# Mutating an antibody Fv against pyroglutamyl peptidase I

The target is peptidase C15 pyroglutamyl peptidase I from Cyanobacteriota.

Target sequence: MTAKILLTSFDTWLPHQKSNSSDDLLAKISQIESLPDSLTFLRKLPVDFQRAPNLAIAEINQLQPDTIICCGMAESRQKLTVESCACCDSDILKTAVNLEPLVADLGATEISHEAGKFVCEALYYAVLKHICDSQIAAKCIFVHVPILTPDNADKIVADFLLVMRRLTLAANK

Starting Fv, numbered sequentially along each chain: VH: QVQLVQSGAEVKKPGASVKVSCKAFGYTFTDHAIHWVRQAPGQGLEWVGWINPKNGKTNYAQKFQGRVTMTRDTSISTAYMELSRLRSDDTAVYYCARGYRYTPGLAIWGQGTMVTVSS VL: DIQMTQSPSSVSASVGDRVTIACRASESIEGALNWYQQRPGKAPQLLIYAAAFLESGVPSRFSGSGSGTDFTLTINSLQPEDFATYYCQQSWRDPYTFGGGTKLEIK

In silico complex, binder last:
């Protein structure tokens, strides 16, 4: 039985942006020859508080993934950061995933406890709430992706692949 | 119609406390945080804090820690802000406000409650 | 706390003019910047949320732009009802903080 994995990324939303690093990362991941056949990409979600959650939830309902990794750009961060929780208004939802073993010994990855209240956090909150309300057994994390440069890209990709593998192995038992 | 209706103006002496109410209409009160924002005469806007009506959790601006208490009564869909040990620079209009569930910004405001602190 | 600096503090303009108001955050808030209009004696009204999205019922002559630390509110073809005070506000992290305001007056 092969775990179904859903990866999402965001589009650009401002004229000066050439790309979004979350989608730059997924583009690099999509070109790896040895990926599992069960990997589904939902790329370039609109930066829109209603449309992004609606599109992601529709895909979750249709695909029925075991693992969901939502990715967004973090321009001011230097490392891949895995978000422990999402805040919407005054409500806080935490991922059910134990993040400490997920990021253990990764040099370019750390845990974040404050995503920043924008579309990325709204998407994360909406997916976590949907999983809970619909009693879906999927695991969900959100990963903020720093701007990719020639100096950091290989390390970020390697860490992301390890996070994905660790999360998938946990879903299998 | 979604609206927030606040209690009337208050005049207080220094050292007293004031409790302002904010009654919610037209929506499920427990679904949205209530924010409090004040504005001294001729001055800008200052965020005081929020209360989550579902569970009563609060978060206050550091300036008001120890002097402000936000509460709610879900049976009458009403939020309260109490400010103690009043001083003259607490003279302001106090607003309650809420946003939408998923989008930022405080879209719905009460009419404001003038609190005057004078000797 | 994230400090919000608005400029100018006041501006005089005529009906039909184009006005631009600037807001700067002390650290990156990505796009979590909201704009409010306040007429004398009234509560603030939300105009723009998340830097560039118009609140329902707000005329299209209002627009917002920017991300990171530098944001602008633009009013094209000023109308008599636009003479008010405008505030920016970050909603990126608690505590929410407001700019000092920009008073738009008739020239």
């Amino acid at each position: 039985m092969t775990a179904k994995i859903l990866l999402t990324s965001f589009d650009t939303w401002l004229p000066h942006q050439k790309s979004n690093s979350s989608d730059d990362l997924l583009a690099k991941i999509s070109q790896i020859e040895s990926l599992p056949d069960s990997l589904t990409f939902l790329r370039k979600l609109p930066v829109d508080f209603q449309r992004a959650p609606n599109l992601a939830i529709a895909e979750i309902n249709q695909l029925q993934p075991d693992t969901i990794i939502c990715c967004g750009m973090a321009e001011s961060r230097q490392k891949l950061t895995v978000e422990s929780c999402a805040c919407c208004d005054s409500d806080i939802l935490k991922t059910a995933v134990n993040l400490e073993p997920l990021v253990a010994d990764l040099g370019a990855t750390e845990i974040s406890h404050e995503a920043g209240k924008f579309v990325c956090e709204a998407l994360y909150y909406a997916v976590l709430k949907h999983i809970c309300d619909s009693q879906i057994a999927a695991k969900c994390i959100f990963v903020h992706v720093p701007i990719l440069t020639p100096d950091n890209a290989d390390k970020i990709v390697a860490d992301f692949l390890l996070v994905m593998r660790r999360l998938t192995l946990a879903a299998n038992k | 119609q979604v609206q927030l209706v606040q209690s009337g103006a208050e005049v207080k002496k220094p050292g007293a406390s004031v409790k302002v109410s904010c009654k919610a209409f037209g929506y499920t009160f427990t679904d949205h945080a209530i924010h409090w924002v004040r504005q001294a005469p001729g001055q800008g806007l200052e965020w005081v804090g929020w209360i989550n009506p579902k569970n009563g959790k609060t978060n206050y601006a550091q300036k008001f820690q120890g002097r402000v208490t936000m509460t709610r009564d879900t049976s009458i869909s009403t939020a309260y802000m109490e400010l103690s040990r009043l001083r003259s620079d607490d003279t302001a209009v106090y607003y309650c406000a809420r946003g939408y569930r998923y989008t930022p910004g405080l879209a719905i405001w009460g009419q404001g409650t003038m609190v005057t602190v004078s000797s | 706390d994230i400090q919000m600096t608005q400029s100018p503090s006041s501006v005089s303009a005529s009906v039909g003019d184009r006005v631009t108001i600037a807001c700067r955050a002390s650290e990156s808030i990505e796009g979590a910047l909201n704009w409010y209009q306040q007429r004398p004696g009234k509560a603030p009204q939300l105009l723009i949320y998340a830097a560039a999205f118009l609140e329902s019922g707000v005329p299209s002559r209002f627009s917002g732009s920017g991300s990171g630390t530098d944001f602008t509110l633009t009013i094209n073809s000023l109308q008599p009802e636009d003479f008010a005070t405008y505030y920016c506000q970050q909603s990126w992290r608690d505590p929410y903080t407001f700019g000092g305001g920009t008073k738009l007056e008739i020239k």

Every structure and change in binding described here is computed, not measured.

## 1. Light-chain G to F at position 31

Our model suggests that light-chain G to F at position 31 enhances recognition of the target. The glycine in CDR-L1 only grazes target F118, whereas the new ring lies against both target W13 and F118, probably covering hydrophobic surface that glycine leaves open.

The pose also shifts. Heavy-chain Y102 reaches target P53, and heavy-chain R101 trades its salt bridge with target D91 for a backbone hydrogen bond to target Q50. Heavy-chain N52 loses hydrogen bonds to target D91 and the S90 backbone, while heavy-chain K54 approaches the like charge of target K129. Despite these apparent costs, this candidate becomes the running best.

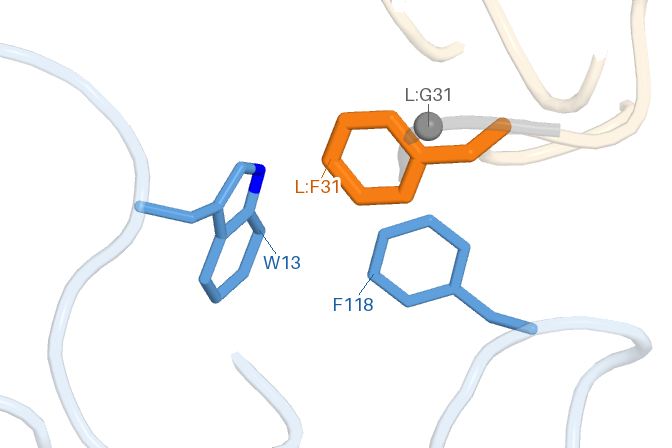
Light-chain G to F at position 31, with the old residue in gray, the new side chain in orange, and target W13 and F118 in blue. Here and below, any dashes link polar atoms that lie close in one sampled model; some don't hold up in repeat predictions, and the text doesn't count them.

## 2. Heavy-chain Y to W at position 102

Taken alone, heavy-chain Y to W at position 102 is predicted to leave binding about as tight as in the running best. The CDR-H3 tyrosine rests against target P53, Y125 and A126. Tryptophan keeps those partners and adds target I57, but the extra reach brings no evident benefit. Either aromatic seems adequate in this pose, and tyrosine stays.

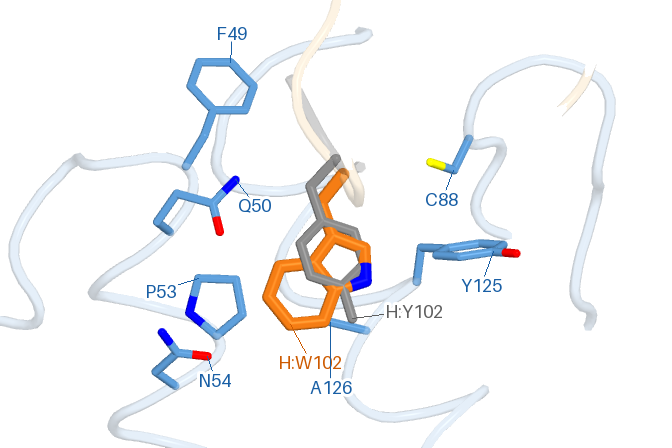
Heavy-chain Y to W at position 102, with target residues including P53, Y125 and A126.

## 3. Light-chain Y to T at position 49

For light-chain Y to T at position 49, the predicted binding outlook is negative. Although it is a framework residue, this tyrosine packs against target F49, and the shorter threonine makes no lasting contact. Heavy-chain R101 gains a hydrogen bond to target N54, which apparently does not repay the lost ring packing. The running best keeps its tyrosine.

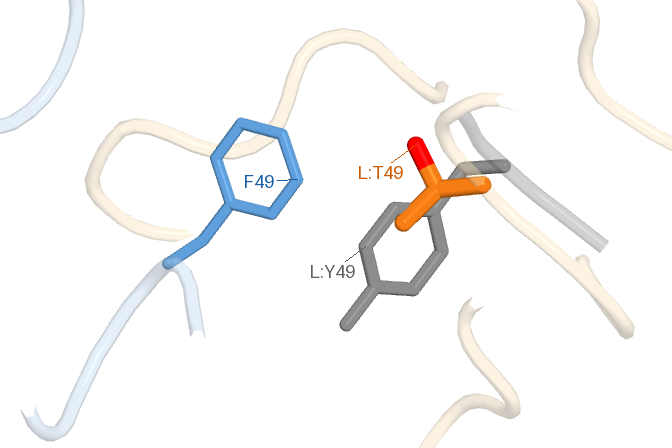
Light-chain Y to T at position 49, beside target F49.

## 4. Light-chain F to L at position 53

The binder with light-chain F to L at position 53 is predicted to be a far weaker hit than the running best. This CDR-L2 phenylalanine spans target V47, F49 and F118. With leucine, the model cannot place the binder reliably, so there are no new contacts to interpret. My inference is that bridging these residues takes a broad, flat ring, and that hydrophobicity alone is insufficient. The mutation is dropped.

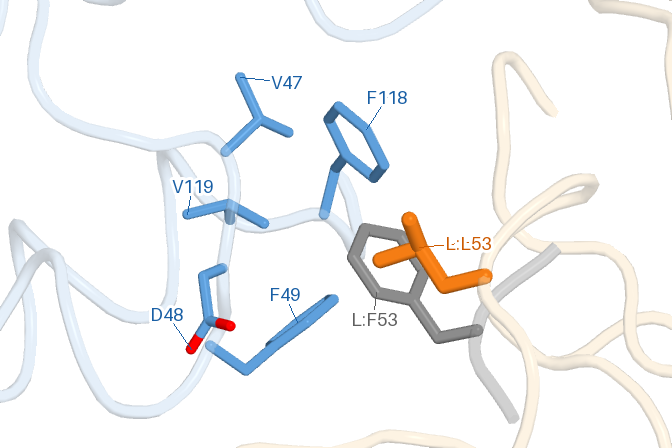
Light-chain F to L at position 53, with target residues including V47, F49 and F118.

## 5. Light-chain A to F at position 50

The model suggests that light-chain A to F at position 50 severely hinders recognition. The alanine in CDR-L2 tucks against target F49 and F118, and phenylalanine leaves the pose uncertain. Aromatic neighbors can make another ring look attractive, but the methyl group may already fill the available space. Alanine is retained.

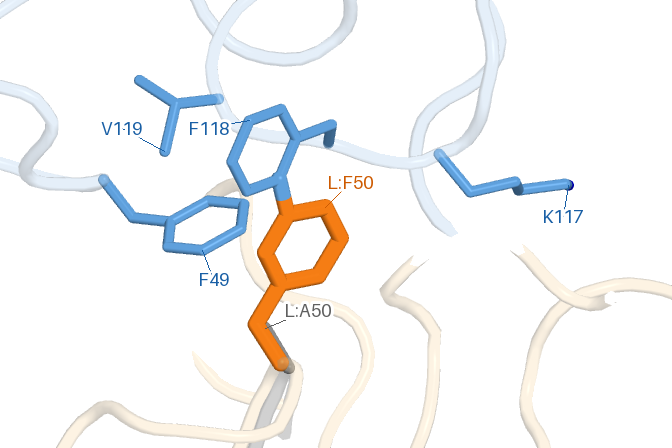
Light-chain A to F at position 50, near target F49, K117, F118 and V119.

## 6. Light-chain A to Q at position 50

On its own, light-chain A to Q at position 50 is expected to make binding much looser than in the running best. Glutamine keeps alanine's contact with target F49 but loses target F118. Elsewhere, light-chain W92 gains a backbone hydrogen bond to target K117, and heavy-chain D31 forms a salt bridge with target K129 while nearing the like charge of target D133.

Since an aromatic and a polar replacement both fare badly, size is the likeliest shared problem. Alanine again stays.

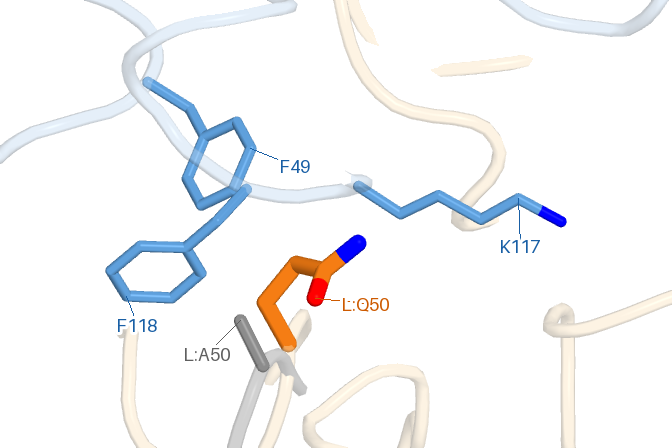
Light-chain A to Q at position 50, near target F49, K117 and F118.

## 7. Light-chain F to L at position 31

The computed binding outlook for light-chain F to L at position 31 is neutral. Leucine gives up the ring's contact with target W13 but still lies against target F118. This suggests that phenylalanine's advantage over glycine comes mainly from covering F118, which an aliphatic side chain can also do. The running best keeps phenylalanine.

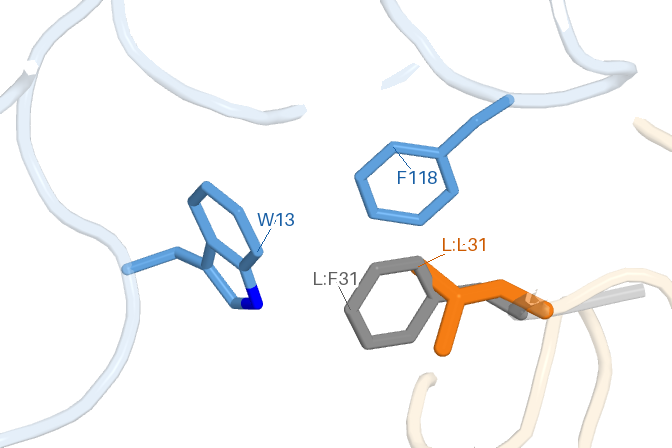
Light-chain F to L at position 31, beside target W13 and F118.

## 8. Light-chain A to F at position 52

With light-chain A to F at position 52, the binder is a stronger predicted hit than the running best. This CDR-L2 alanine has no consistent partner, while phenylalanine reaches target W13 and F118. Unlike the alanine at light-chain position 50, it seems to border empty space, so a ring can add hydrophobic packing without crowding. The mutation joins light-chain F31 in the new running best.

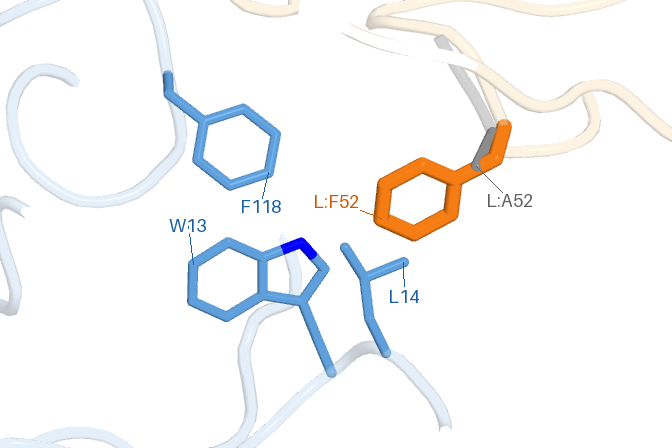
Light-chain A to F at position 52, with target W13, L14 and F118.

## 9. Heavy-chain T to P at position 103 and light-chain F to Y at position 31

Our model suggests that heavy-chain T to P at position 103, together with light-chain F to Y at position 31, improves recognition. In CDR-H3, threonine's hydrogen bond to target Q50 gives way to proline packing against target F49. The light-chain tyrosine preserves the packing with target W13 and F118 and adds a hydrogen bond to W13.

Heavy-chain Y100 now settles against target C88 and hydrogen bonds with target D89. The backbone hydrogen bonds from heavy-chain A33 to target D89 and from heavy-chain R101 to target Q50 disappear, as does the close approach of heavy-chain K54 to target K129. Proline may stiffen the loop in a useful shape, but neither mutation can be credited separately. Both enter the running best.

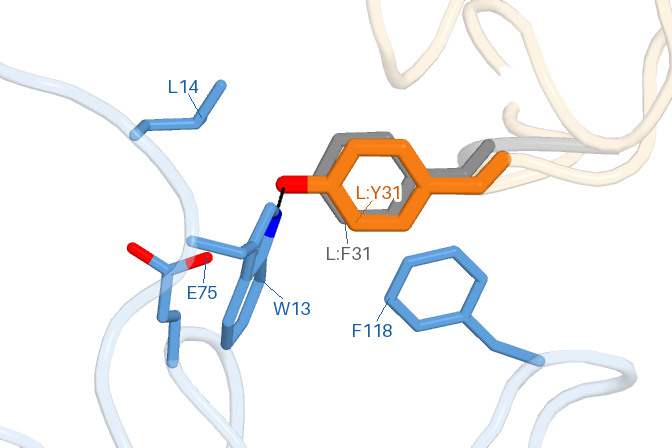
Light-chain F to Y at position 31, with target W13, L14, E75 and F118.

## 10. Heavy-chain G to I at position 99

By itself, heavy-chain G to I at position 99 gives a candidate predicted to bind far less tightly than the running best. The CDR-H3 glycine just brushes target D89. Isoleucine presses against it, and neighboring heavy-chain Y100 loses its packing with target C88 and its hydrogen bonds with D89. A branched, nonpolar group is a poor partner for a carboxylate and probably distorts the loop as well. Glycine stays.

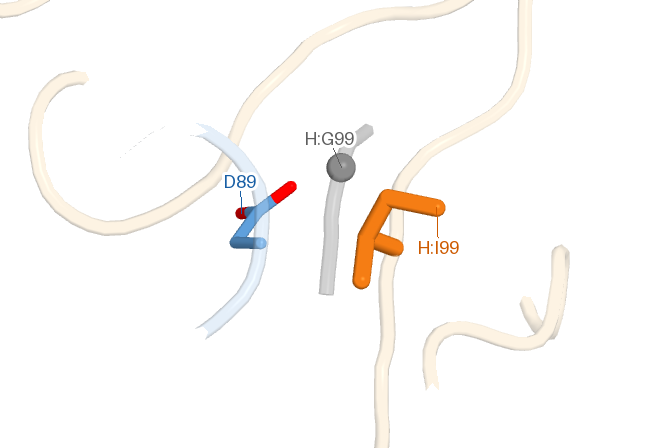
Heavy-chain G to I at position 99, beside target D89.

## 11. Heavy-chain P to T at position 104

Heavy-chain P to T at position 104 has an unfavorable predicted binding outlook. The CDR-H3 proline sits against target F49, whereas threonine only skims target K117, which heavy-chain Y102 now also contacts. The cost plausibly comes from uncovering part of F49 and relaxing the loop's backbone. Proline is kept.

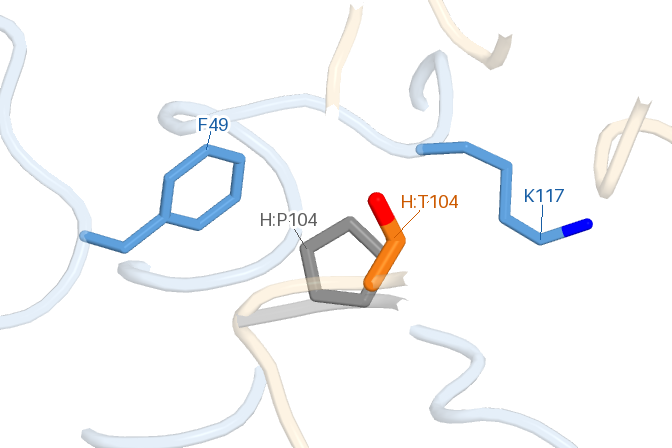
Heavy-chain P to T at position 104, with target F49 and K117.

## 12. Heavy-chain Y to A at position 100 and light-chain E to D at position 30

The binder with heavy-chain Y to A at position 100 and light-chain E to D at position 30 is modelled as a weaker hit than the running best. Alanine hardly reaches target C88 and D89, losing the tyrosine's packing and hydrogen bonds there. In CDR-L1, glutamate grazes target G116 and aspartate grazes both G116 and F118. Light-chain W92 also loses its backbone hydrogen bond to target K117.

Removing the tyrosine is the more conspicuous change, but either mutation could contribute. Neither is carried forward.

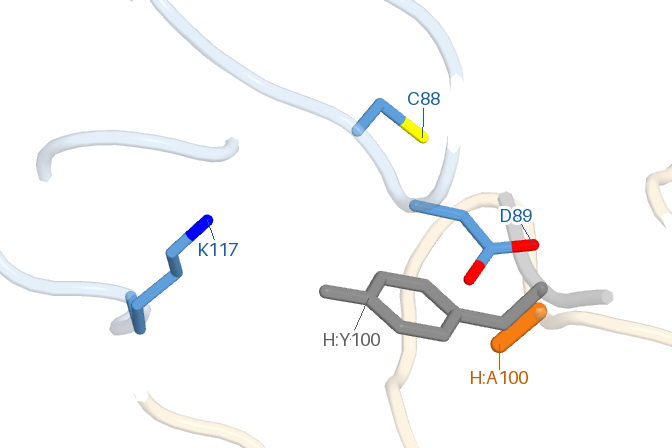
Heavy-chain Y to A at position 100, with target C88, D89 and K117.

## 13. Heavy-chain Y to S at position 100 and light-chain Y to F at position 31

According to the model, heavy-chain Y to S at position 100 with light-chain Y to F at position 31 greatly hinders recognition. Serine has a hydroxyl but lacks tyrosine's reach, leaving only glancing contact with target C88 and D89. The light-chain phenylalanine still covers target W13 and F118, without the hydrogen bond to W13. Heavy-chain Y102 also loses its packing with target F49 and C87 and its hydrogen bond to the C87 backbone.

CDR-H3 may be seated less well, although the loss cannot be divided between the mutations. The running best is unchanged.

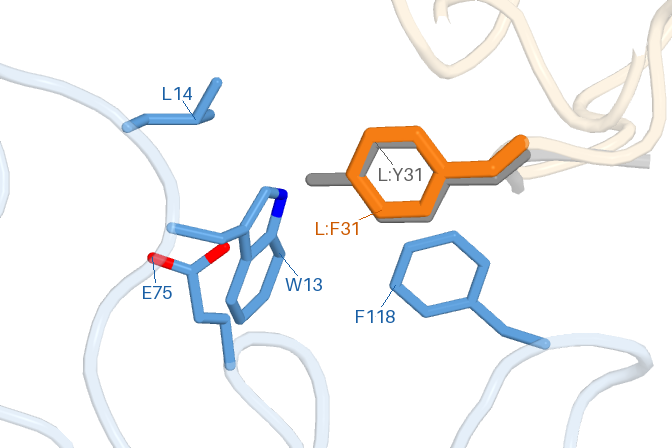
Light-chain Y to F at position 31, with target W13, L14, E75 and F118.

## 14. Heavy-chain R to W at position 101

Taken alone, heavy-chain R to W at position 101 is expected to weaken binding relative to the running best. The CDR-H3 arginine lies against target C88 and hydrogen bonds to target Y125, though it is close to the positive charge of target K129. Tryptophan packs with target C88, Y125 and A126, and light-chain R93 gains a salt bridge with target E114. The lost hydrogen bond may matter, but these mostly favorable-looking contacts do not explain the result. Arginine stays.

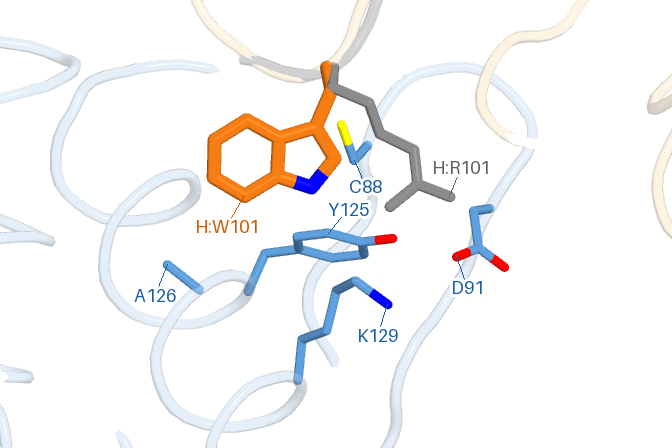
Heavy-chain R to W at position 101, with target residues including C88, Y125, A126 and K129.

## The overall best design

Candidate 9 is the overall best, with a confidently modelled interface and far better predicted binding than the start. It carries light-chain G to Y at position 31, light-chain A to F at position 52, and heavy-chain T to P at position 103.

Final sequence: VH: QVQLVQSGAEVKKPGASVKVSCKAFGYTFTDHAIHWVRQAPGQGLEWVGWINPKNGKTNYAQKFQGRVTMTRDTSISTAYMELSRLRSDDTAVYYCARGYRYPPGLAIWGQGTMVTVSS VL: DIQMTQSPSSVSASVGDRVTIACRASESIEYALNWYQQRPGKAPQLLIYAAFFLESGVPSRFSGSGSGTDFTLTINSLQPEDFATYYCQQSWRDPYTFGGGTKLEIK

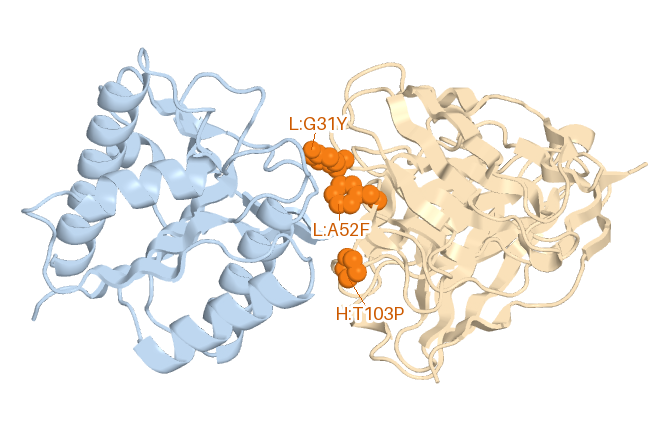
The whole final complex, with the target in pale blue, the binder in pale orange, and side chains that differ from the start as orange spheres.

## What this target wants from a binder

The predictions favor close hydrophobic packing around target W13, F49 and F118. On the light chain, that means rings at positions 49, 52 and 53, with a small alanine at 50. Light-chain position 31 accepts leucine or phenylalanine, and has tyrosine in the best design. Heavy-chain P103 and P104 add cover for target F49, though only P104 is tested alone.

At target C87, C88 and D89, the predictions favor a well-seated CDR-H3 that combines packing with hydrogen bonds. On the heavy chain, that means glycine at 99, probably tyrosine at 100, arginine over tryptophan at 101, and an aromatic at 102.

They argue against adding bulk at light-chain 50 or heavy-chain 99, and against removing the rings at light-chain 49 and 53 or heavy-chain 104. A larger side chain appears most useful where a small residue falls short of the target's aromatic surface, as at light-chain 31 and 52.